A nanobody against a bacterial GGDEF domain

The target is a bacterial protein containing a GGDEF domain, a fold best known for making the signalling molecule cyclic di-GMP.

Target sequence: MNEKKSSEDKSNVVVKLNEQIKELTKMLEERERQLSEALKTIKKIINTDPLTGIYNRKAFEKLLKKEISFAKRHNLPLSAAMIDIDHFKNINKKYGHEEGDKILKNFAKTLLKSIRQEDILARYTGDQFALIYPNTQVEFALLACDRIRQKIEKKKFRNVNLKITASFGITQLLNEDDSKTIIKRASEALYTAKRKGGNLCKIK

The starting binder was a nanobody (VHH) of 113 residues: QVQLVESGGGLVQPGRSLRLSCAASGYTFRFYTMAWYRQAPGKQRELVASIRADGSTNYADSVKGRFTISRDNGKNTVYLQMNSLKPEDTAVYYCNVEAYDYWGQGTQVTVSS

Backbone model:
Amino acid sequence: MNEKKSSEDKSNVVVKLNEQIKELTKMLEERERQLSEALKTIKKIINTDPLTGIYNRKAFEKLLKKEISFAKRHNLPLSAAMIDIDHFKNINKKYGHEEGDKILKNFAKTLLKSIRQEDILARYTGDQFALIYPNTQVEFALLACDRIRQKIEKKKFRNVNLKITASFGITQLLNEDDSKTIIKRASEALYTAKRKGGNLCKIK
Amino acid sequence: QVQLVESGGGLVQPGRSLRLSCAASGYTFRFYTMAWYRQAPGKQRELVASIRADGSTNYADSVKGRFTISRDNGKNTVYLQMNSLKPEDTAVYYCNVEAYDYWGQGTQVTVSS
Repeated sequence: MNEKKSSEDKSNVVVKLNEQIKELTKMLEERERQLSEALKTIKKIINTDPLTGIYNRKAFEKLLKKEISFAKRHNLPLSAAMIDIDHFKNINKKYGHEEGDKILKNFAKTLLKSIRQEDILARYTGDQFALIYPNTQVEFALLACDRIRQKIEKKKFRNVNLKITASFGITQLLNEDDSKTIIKRASEALYTAKRKGGNLCKIK
Repeated sequence: QVQLVESGGGLVQPGRSLRLSCAASGYTFRFYTMAWYRQAPGKQRELVASIRADGSTNYADSVKGRFTISRDNGKNTVYLQMNSLKPEDTAVYYCNVEAYDYWGQGTQVTVSS
């Protein structure tokens, strides 16, 4: 009788412990799911521009270093472009920053729709954007950028019903390049496009 | 090095025609927008016509309907057909690669009685 009752008490303790283990396991799975969601959110905040949802400058610079290393290792071409919305400061002065932000969003969407999955698009500064074209010679990057330039020129930006143009500076990776020198050269080409009246693609 | 060589200029009477050619060496035209510019004495160089890789064209208002730009990518050559020439068309005509800022030496066109 005492031995049978003691065995039932141990069995009841085991059942309670198993119920506690199941409950703790369920809670752990929920916390792991919540942690995974929080990590995704943090990575998005760190790597993306909050206005446009595309890569930010820091993420772009990291990705560019990786793409340069990959291209050099495999002897593949790599092209880069720097992009500027022509006269964007005048748009902000005339219509305000809120309308300027809507234009930036629509501009970024137009760029995203116009590139391949493997291409990398970022907002580099206020009205400047950057593109990486992996495994792409400069002539093909020029064709791609000119198609985007023409699409932007023809587009009426819905919020203001406004015509906008953009300028492009394009270059191809050289053996002696790092991430800074390739961007500097693309920026010099962009400067030339702007000095020549904008709405142009220039290569350097 | 890339060279652009213009040819076909000369002295002509008003109302006549000329055809300019621009040939490139060391270079493949098919990717690039090509342009003709002109510069009259004492004036700034101005765009006359351009032709994109896809064959679409653009013309200055002063030459629309009189001038035609065309390209032959197989020969790496761009042409400017100039009809109904006027004295105000007198200039040195330059060929240009838009993306690179490459320029030819120029060819003189003089329209005079």

The site on the target combined helix and strand. One helical stretch presented Glu139, Phe140, Leu142 and Leu143, followed by the more polar Asp146, Arg149, Gln150 and Lys154. Another supplied Thr192 and Lys196, and a strand contributed Leu200, Cys201, Lys202 and Ile203. Residues are numbered sequentially along each chain, not by an antibody scheme.

Nothing here was measured: the structures were computed, and every change in binding reflects how a prediction model judged that variant's interface. Each round mutated the best design so far, called the parent sequence.

Round 1 combined Asp54→Asn in CDR2 with Glu98→Leu in CDR3. Of the two sequences, the parent was predicted to be the better binder by far. The binder's Asp54 had only grazed the target's Gln150, whereas Glu98 had rested against Leu200 and made a backbone hydrogen bond with Lys202. The variant could not be placed on the target with confidence. Leucine might seem a natural neighbour for Leu200, but the pair removed two negative charges, one of them near a lysine. Either mutation could have been responsible.

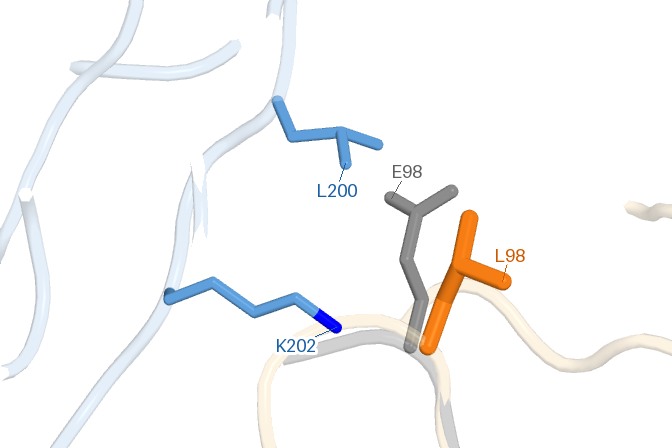
Glu98→Leu laid onto the parent's pose near the target's Leu200 and Lys202, with the old side chain in gray, the new one in orange and target residues in blue. Throughout, dashed lines are the polar contacts of just the one model drawn; the text goes by what most predictions agree on, which may be fewer bonds.

Round 2 introduced Tyr32→Asp in CDR1, and predicted binding became much looser. The tyrosine had lain against the target's Leu142, and with aspartate there was no reliable pose. A short, charged side chain is a poor cover for a leucine, and it would also bring negative charge toward the target's Glu139.

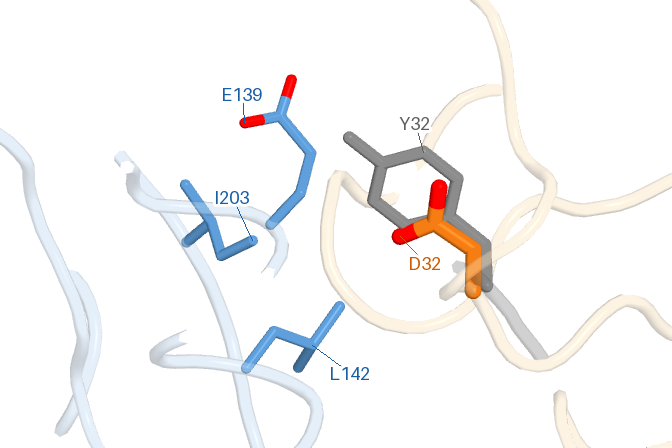
Tyr32→Asp beside the target's Glu139, Leu142 and Ile203.

Round 3 paired Phe31→Asn with Tyr32→His, which according to the model likely diminished binding severely. The binder's Phe31 had spread across the target's Glu139, Phe140 and Leu143, next to the contact between Tyr32 and Leu142. No convincing complex remained. Histidine kept a ring, but both replacements were smaller and more polar, so CDR1 probably lost much of its hydrophobic face.

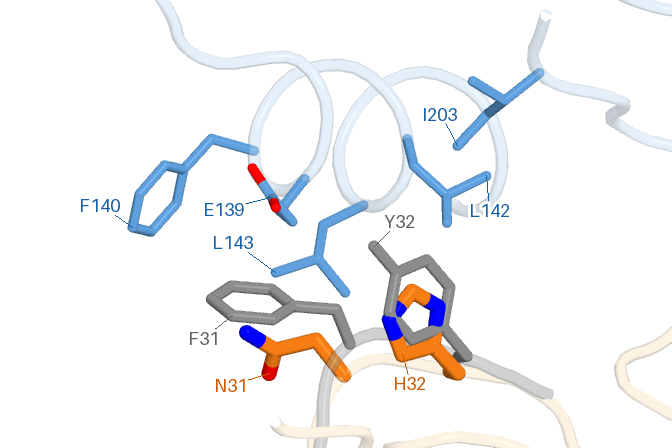
Phe31→Asn and Tyr32→His overlaid on the parent's pose, with the target's Glu139, Phe140, Leu142, Leu143 and Ile203.

Round 4 brought in Tyr32→Gln and Ala99→Leu, and the result was a steep decline in predicted binding. Ala99, in CDR3, had nestled against the target's Leu142 and Ile203 while its backbone hydrogen-bonded to that of Ile203. The model found no dependable placement for the variant. Where two backbones approach so closely, a leucine may not fit, although losing the tyrosine could have been enough by itself.

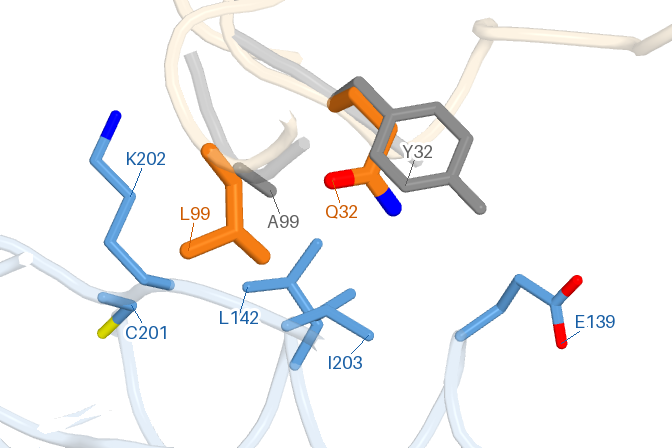
Ala99→Leu and Tyr32→Gln on the parent's pose, among the target's Glu139, Leu142, Cys201, Lys202 and Ile203.

Round 5 set Tyr100→Arg with Asp101→Asn against the parent sequence, and the computed result was far worse. In CDR3, Tyr100 had leaned on the target's Ile203, and Asp101 had formed salt bridges with both Lys196 and Lys202. The variant's position was uncertain. Together the mutations removed a negative charge and added a positive one near two lysines, which plausibly turned attraction into repulsion.

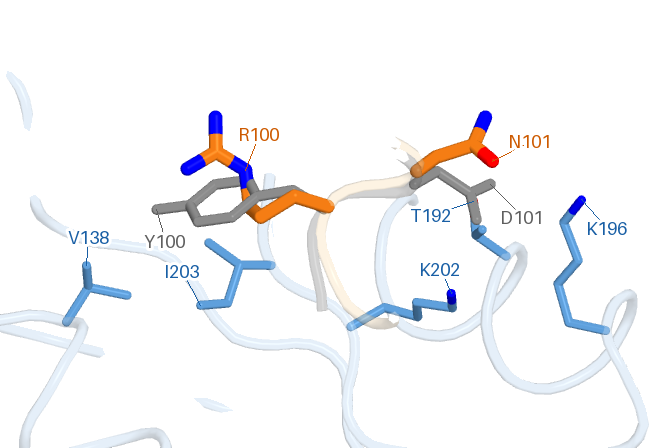
Tyr100→Arg and Asp101→Asn superposed on the parent's pose, with the target's Val138, Thr192, Lys196, Lys202 and Ile203.

In round 6, Tyr32→Arg with Asp101→Ser seemed in the model to strongly disfavor complex formation. Again no trustworthy pose emerged. Arginine could in principle pair with the target's Glu139, but it replaced the ring on Leu142, while serine gave up the charge that engaged the two lysines. With two parts of the interface changed at once, the loss could not be apportioned. The starting design remained the parent.

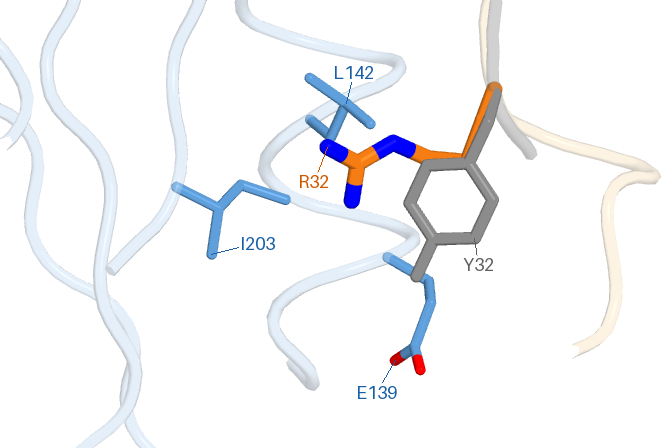
Tyr32→Arg placed on the parent's pose near the target's Glu139, Leu142 and Ile203.

Round 7 combined Arg52→Asn in CDR2 with Tyr100→Met in CDR3. Of the two sequences, the variant was predicted to be the better binder by far. The binder's Arg52 had sat close to the target's Arg149, positive against positive. Asparagine removed that pairing and instead lay against Gln150 and hydrogen-bonded to it. Met100 made no consistent contact with the target, but the binder's Tyr32 now reached Ile203, which Tyr100 had touched. Two more hydrogen bonds appeared, from the binder's Thr28 to Glu139 and from its Ser56 to Gln150.

Relief of charge repulsion was an appealing explanation, but neither mutation was tested alone, so the gain belonged to the pair. Both were carried forward in the new parent sequence.

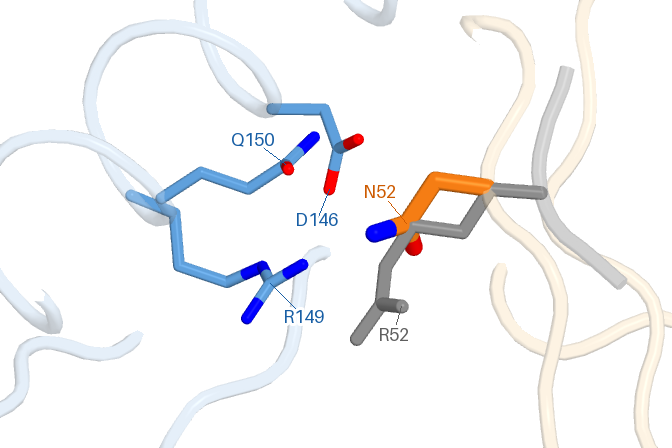
Arg52→Asn beside the target's Asp146, Arg149 and Gln150.

Round 8 introduced Asn52→Tyr, and predicted binding loosened greatly. The hydrogen bond and packing with the target's Gln150 gave way to glancing contacts with Asp146, Arg149 and Gln150. Over in CDR1, Thr28 also lost its hydrogen bond to Glu139. The ring apparently could not settle into this polar patch, and may have shifted the nanobody enough to disturb another loop.

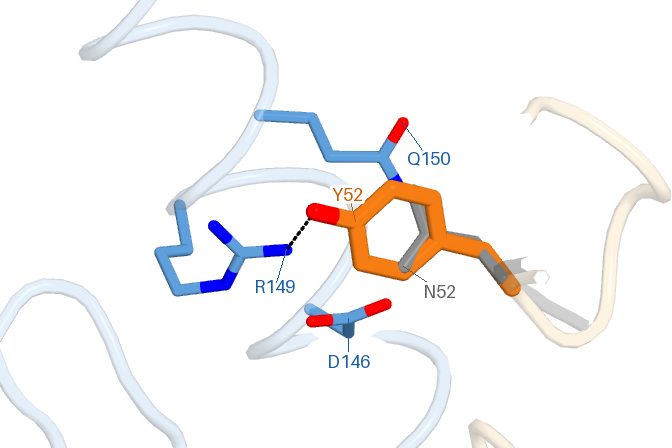
Asn52→Tyr with the target's Asp146, Arg149 and Gln150.

Round 9 made the single mutation Ala53→Phe in CDR2, which by the model's account likely weakened binding a great deal. Alanine had only brushed the target's Leu143, and the phenylalanine variant had no well-defined pose. A light contact need not mean that there is space to fill: the ring would probably have crowded the target's helix.

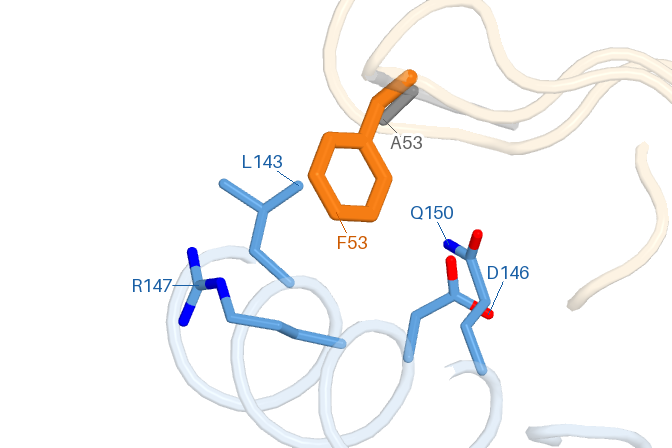
Ala53→Phe laid over the parent's pose, with the target's Leu143, Asp146, Arg147 and Gln150.

Round 10 put Tyr32→Asp into the current parent, and what came out was a large decline in predicted binding. Here the tyrosine had hydrogen-bonded to the target's Glu139 and made close contact with Glu139, Leu142 and Ile203. As in round 2, aspartate left no credible complex, so the gains of round 7 had not made this residue dispensable.

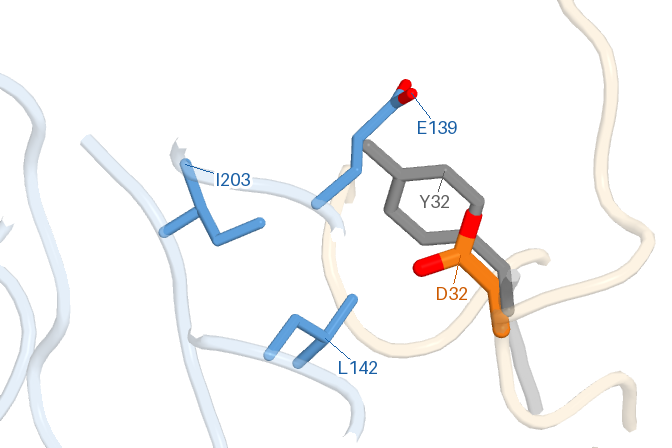
Tyr32→Asp on the parent's pose, next to the target's Glu139, Leu142 and Ile203.

Round 11 compared Ser56→Ala plus Asp101→Arg with the parent sequence, and the prediction was much worse. Alanine lacked the hydroxyl with which Ser56 had bonded to the target's Gln150, and arginine reversed the charge facing Lys196 and Lys202. The variant could not be docked reliably. The reversal looked the harsher change chemically, though the round did not separate the two.

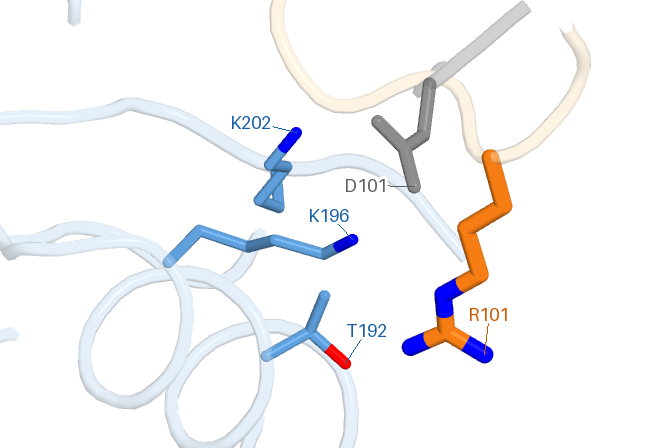
Asp101→Arg overlaid on the parent's pose near the target's Thr192, Lys196 and Lys202.

In round 12, Asn52→Thr seemed in the model to favor complex formation, by a clear margin. Threonine still sat against the target's Gln150 but no longer hydrogen-bonded to it, so the contacts alone did not explain the gain. Its compact, branched side chain may simply have fitted better, and the asparagine's hydrogen bond was evidently not essential. Thr52 joined Met100 in the new parent sequence.

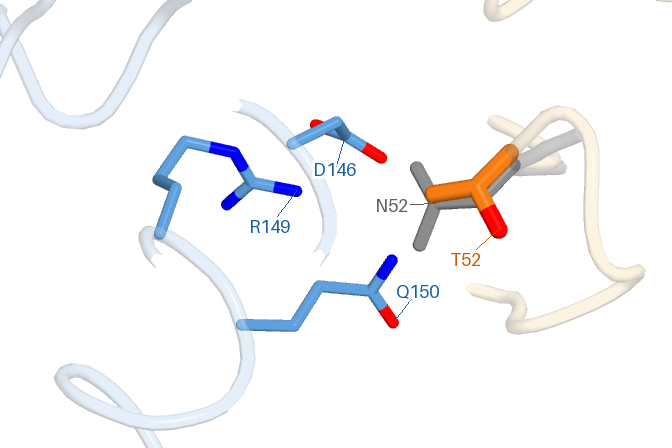
Asn52→Thr beside the target's Asp146, Arg149 and Gln150.

Round 13 tested Tyr32→Asn. Between this variant and the parent, the parent was expected to bind far better. The tyrosine's hydrogen bond to the target's Glu139 and its packing on Glu139, Leu142 and Ile203 gave way to an uncertain pose. Asparagine is close to aspartate in shape but neutral, so charge repulsion was unlikely to be the whole story in rounds 2 and 10. The missing ring and its reach were the more probable common cause.

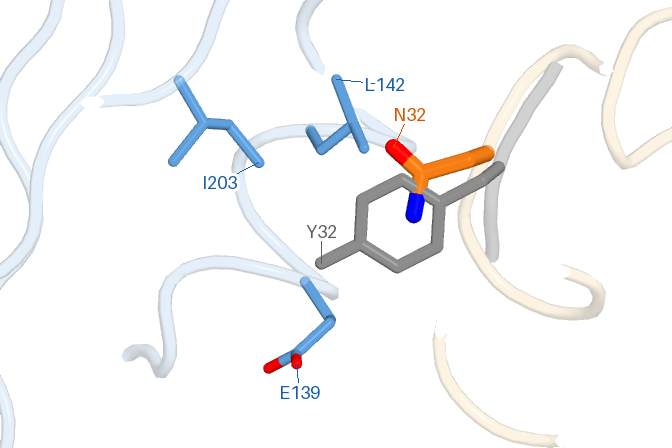
Tyr32→Asn superposed on the parent's pose, with the target's Glu139, Leu142 and Ile203.

Round 14 introduced Phe31→Gln and Glu98→Arg, and modelled binding was far looser. Phe31 had covered the target's Glu139 and Phe140, while Glu98 had lain along Leu200 with a backbone hydrogen bond to Lys202. No secure pose survived. Losing an aromatic contact and putting a positive charge near a lysine were both plausible causes.

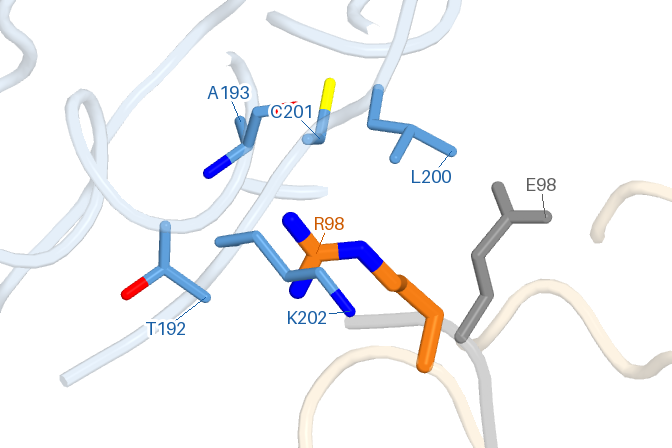
Glu98→Arg on the parent's pose, near the target's Thr192, Ala193, Leu200, Cys201 and Lys202.

Round 15 combined Thr52→Trp with Ser56→Asn, which the model suggested would sharply diminish binding. Both original residues had engaged the target's Gln150, threonine by packing and serine by a hydrogen bond, and the variant could not be positioned with any certainty. Tryptophan's bulk recalled the tyrosine of round 8, though the longer side chain at position 56 may also have contributed.

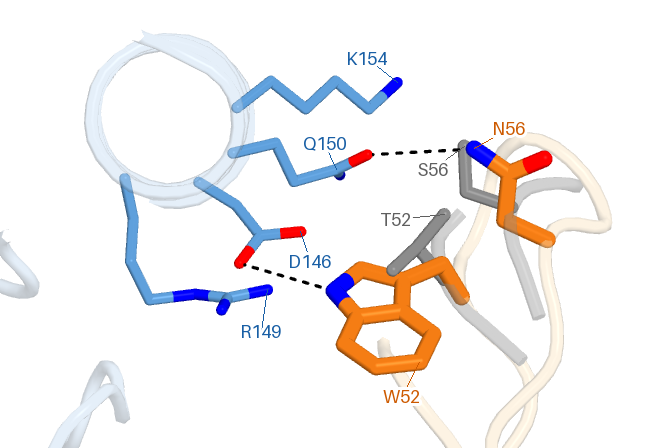
Thr52→Trp and Ser56→Asn with the target's Asp146, Arg149, Gln150 and Lys154.

Round 16 brought in Tyr32→Ser and Ala99→Ile, giving a large drop in predicted binding. Tyr32 and Ala99 had shared the target's Leu142 and Ile203, so one might imagine a larger residue at one position making up for a smaller one at the other. Yet no reliable complex formed in the model. Serine was probably too short to reach Glu139, and isoleucine may have crowded the backbone pairing with Ile203.

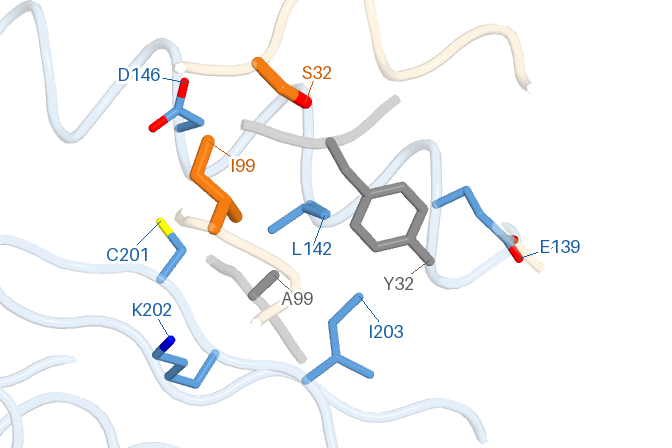
Ala99→Ile and Tyr32→Ser among the target's Glu139, Leu142, Asp146, Cys201, Lys202 and Ile203.

Round 17 set Thr52→Glu against the parent sequence, and the computed outcome was far worse. Threonine's contact with the target's Gln150 was replaced by no dependable pose. Glutamate might have been expected to pair with Arg149, but the target's Asp146 lay nearby too. A patch carrying both charges may suit neither arginine nor glutamate, and both are also considerably longer than threonine.

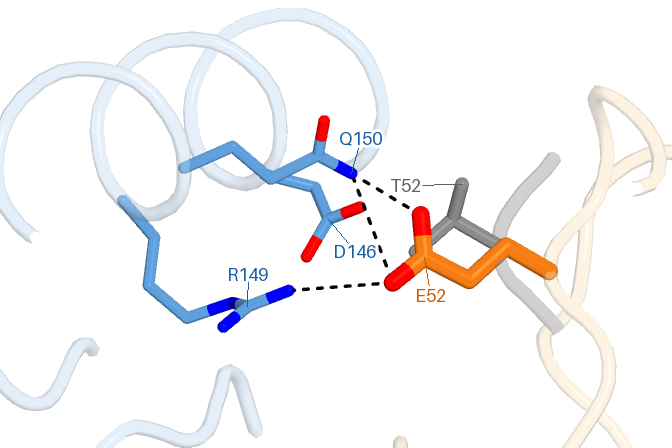
Thr52→Glu beside the target's Asp146, Arg149 and Gln150.

The best design overall was the one from round 12, which differed from the start by Arg52→Thr and Tyr100→Met. It was predicted to bind far better than the starting nanobody, and its interface was modelled with confidence.

Final sequence: QVQLVESGGGLVQPGRSLRLSCAASGYTFRFYTMAWYRQAPGKQRELVASITADGSTNYADSVKGRFTISRDNGKNTVYLQMNSLKPEDTAVYYCNVEAMDYWGQGTQVTVSS

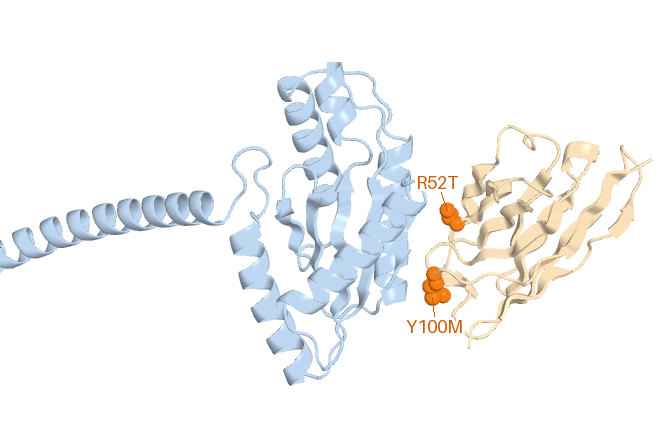
The whole final complex, with the target in pale blue, the binder in pale orange and the side chains that differ from the start as orange spheres.

For this target, the predictions favor an aromatic CDR1, with Phe31 on the target's Glu139 and Phe140, and Tyr32 covering Leu142 and Ile203 while hydrogen-bonding to Glu139. Tyr32 has the firmest evidence, since replacing it alone with aspartate or asparagine was enough to lose the pose. In CDR2 they favor small, uncharged residues: threonine ahead of asparagine at 52, alanine at 53, and serine at 56 to bond with the target's Gln150.

In CDR3 they favor Glu98 along the target's strand, a small Ala99 pairing its backbone with Ile203, and an acidic Asp101 for Lys196 and Lys202. These preferences, like those for Phe31 and Ser56, rest on paired mutations and are less certain. Position 100 did not need a steady contact of its own. The things to avoid are short polar replacements for the CDR1 rings, bulk or charge at 52, a large ring at 53, and probably bulk at 99 or positive charge facing the target's two lysines.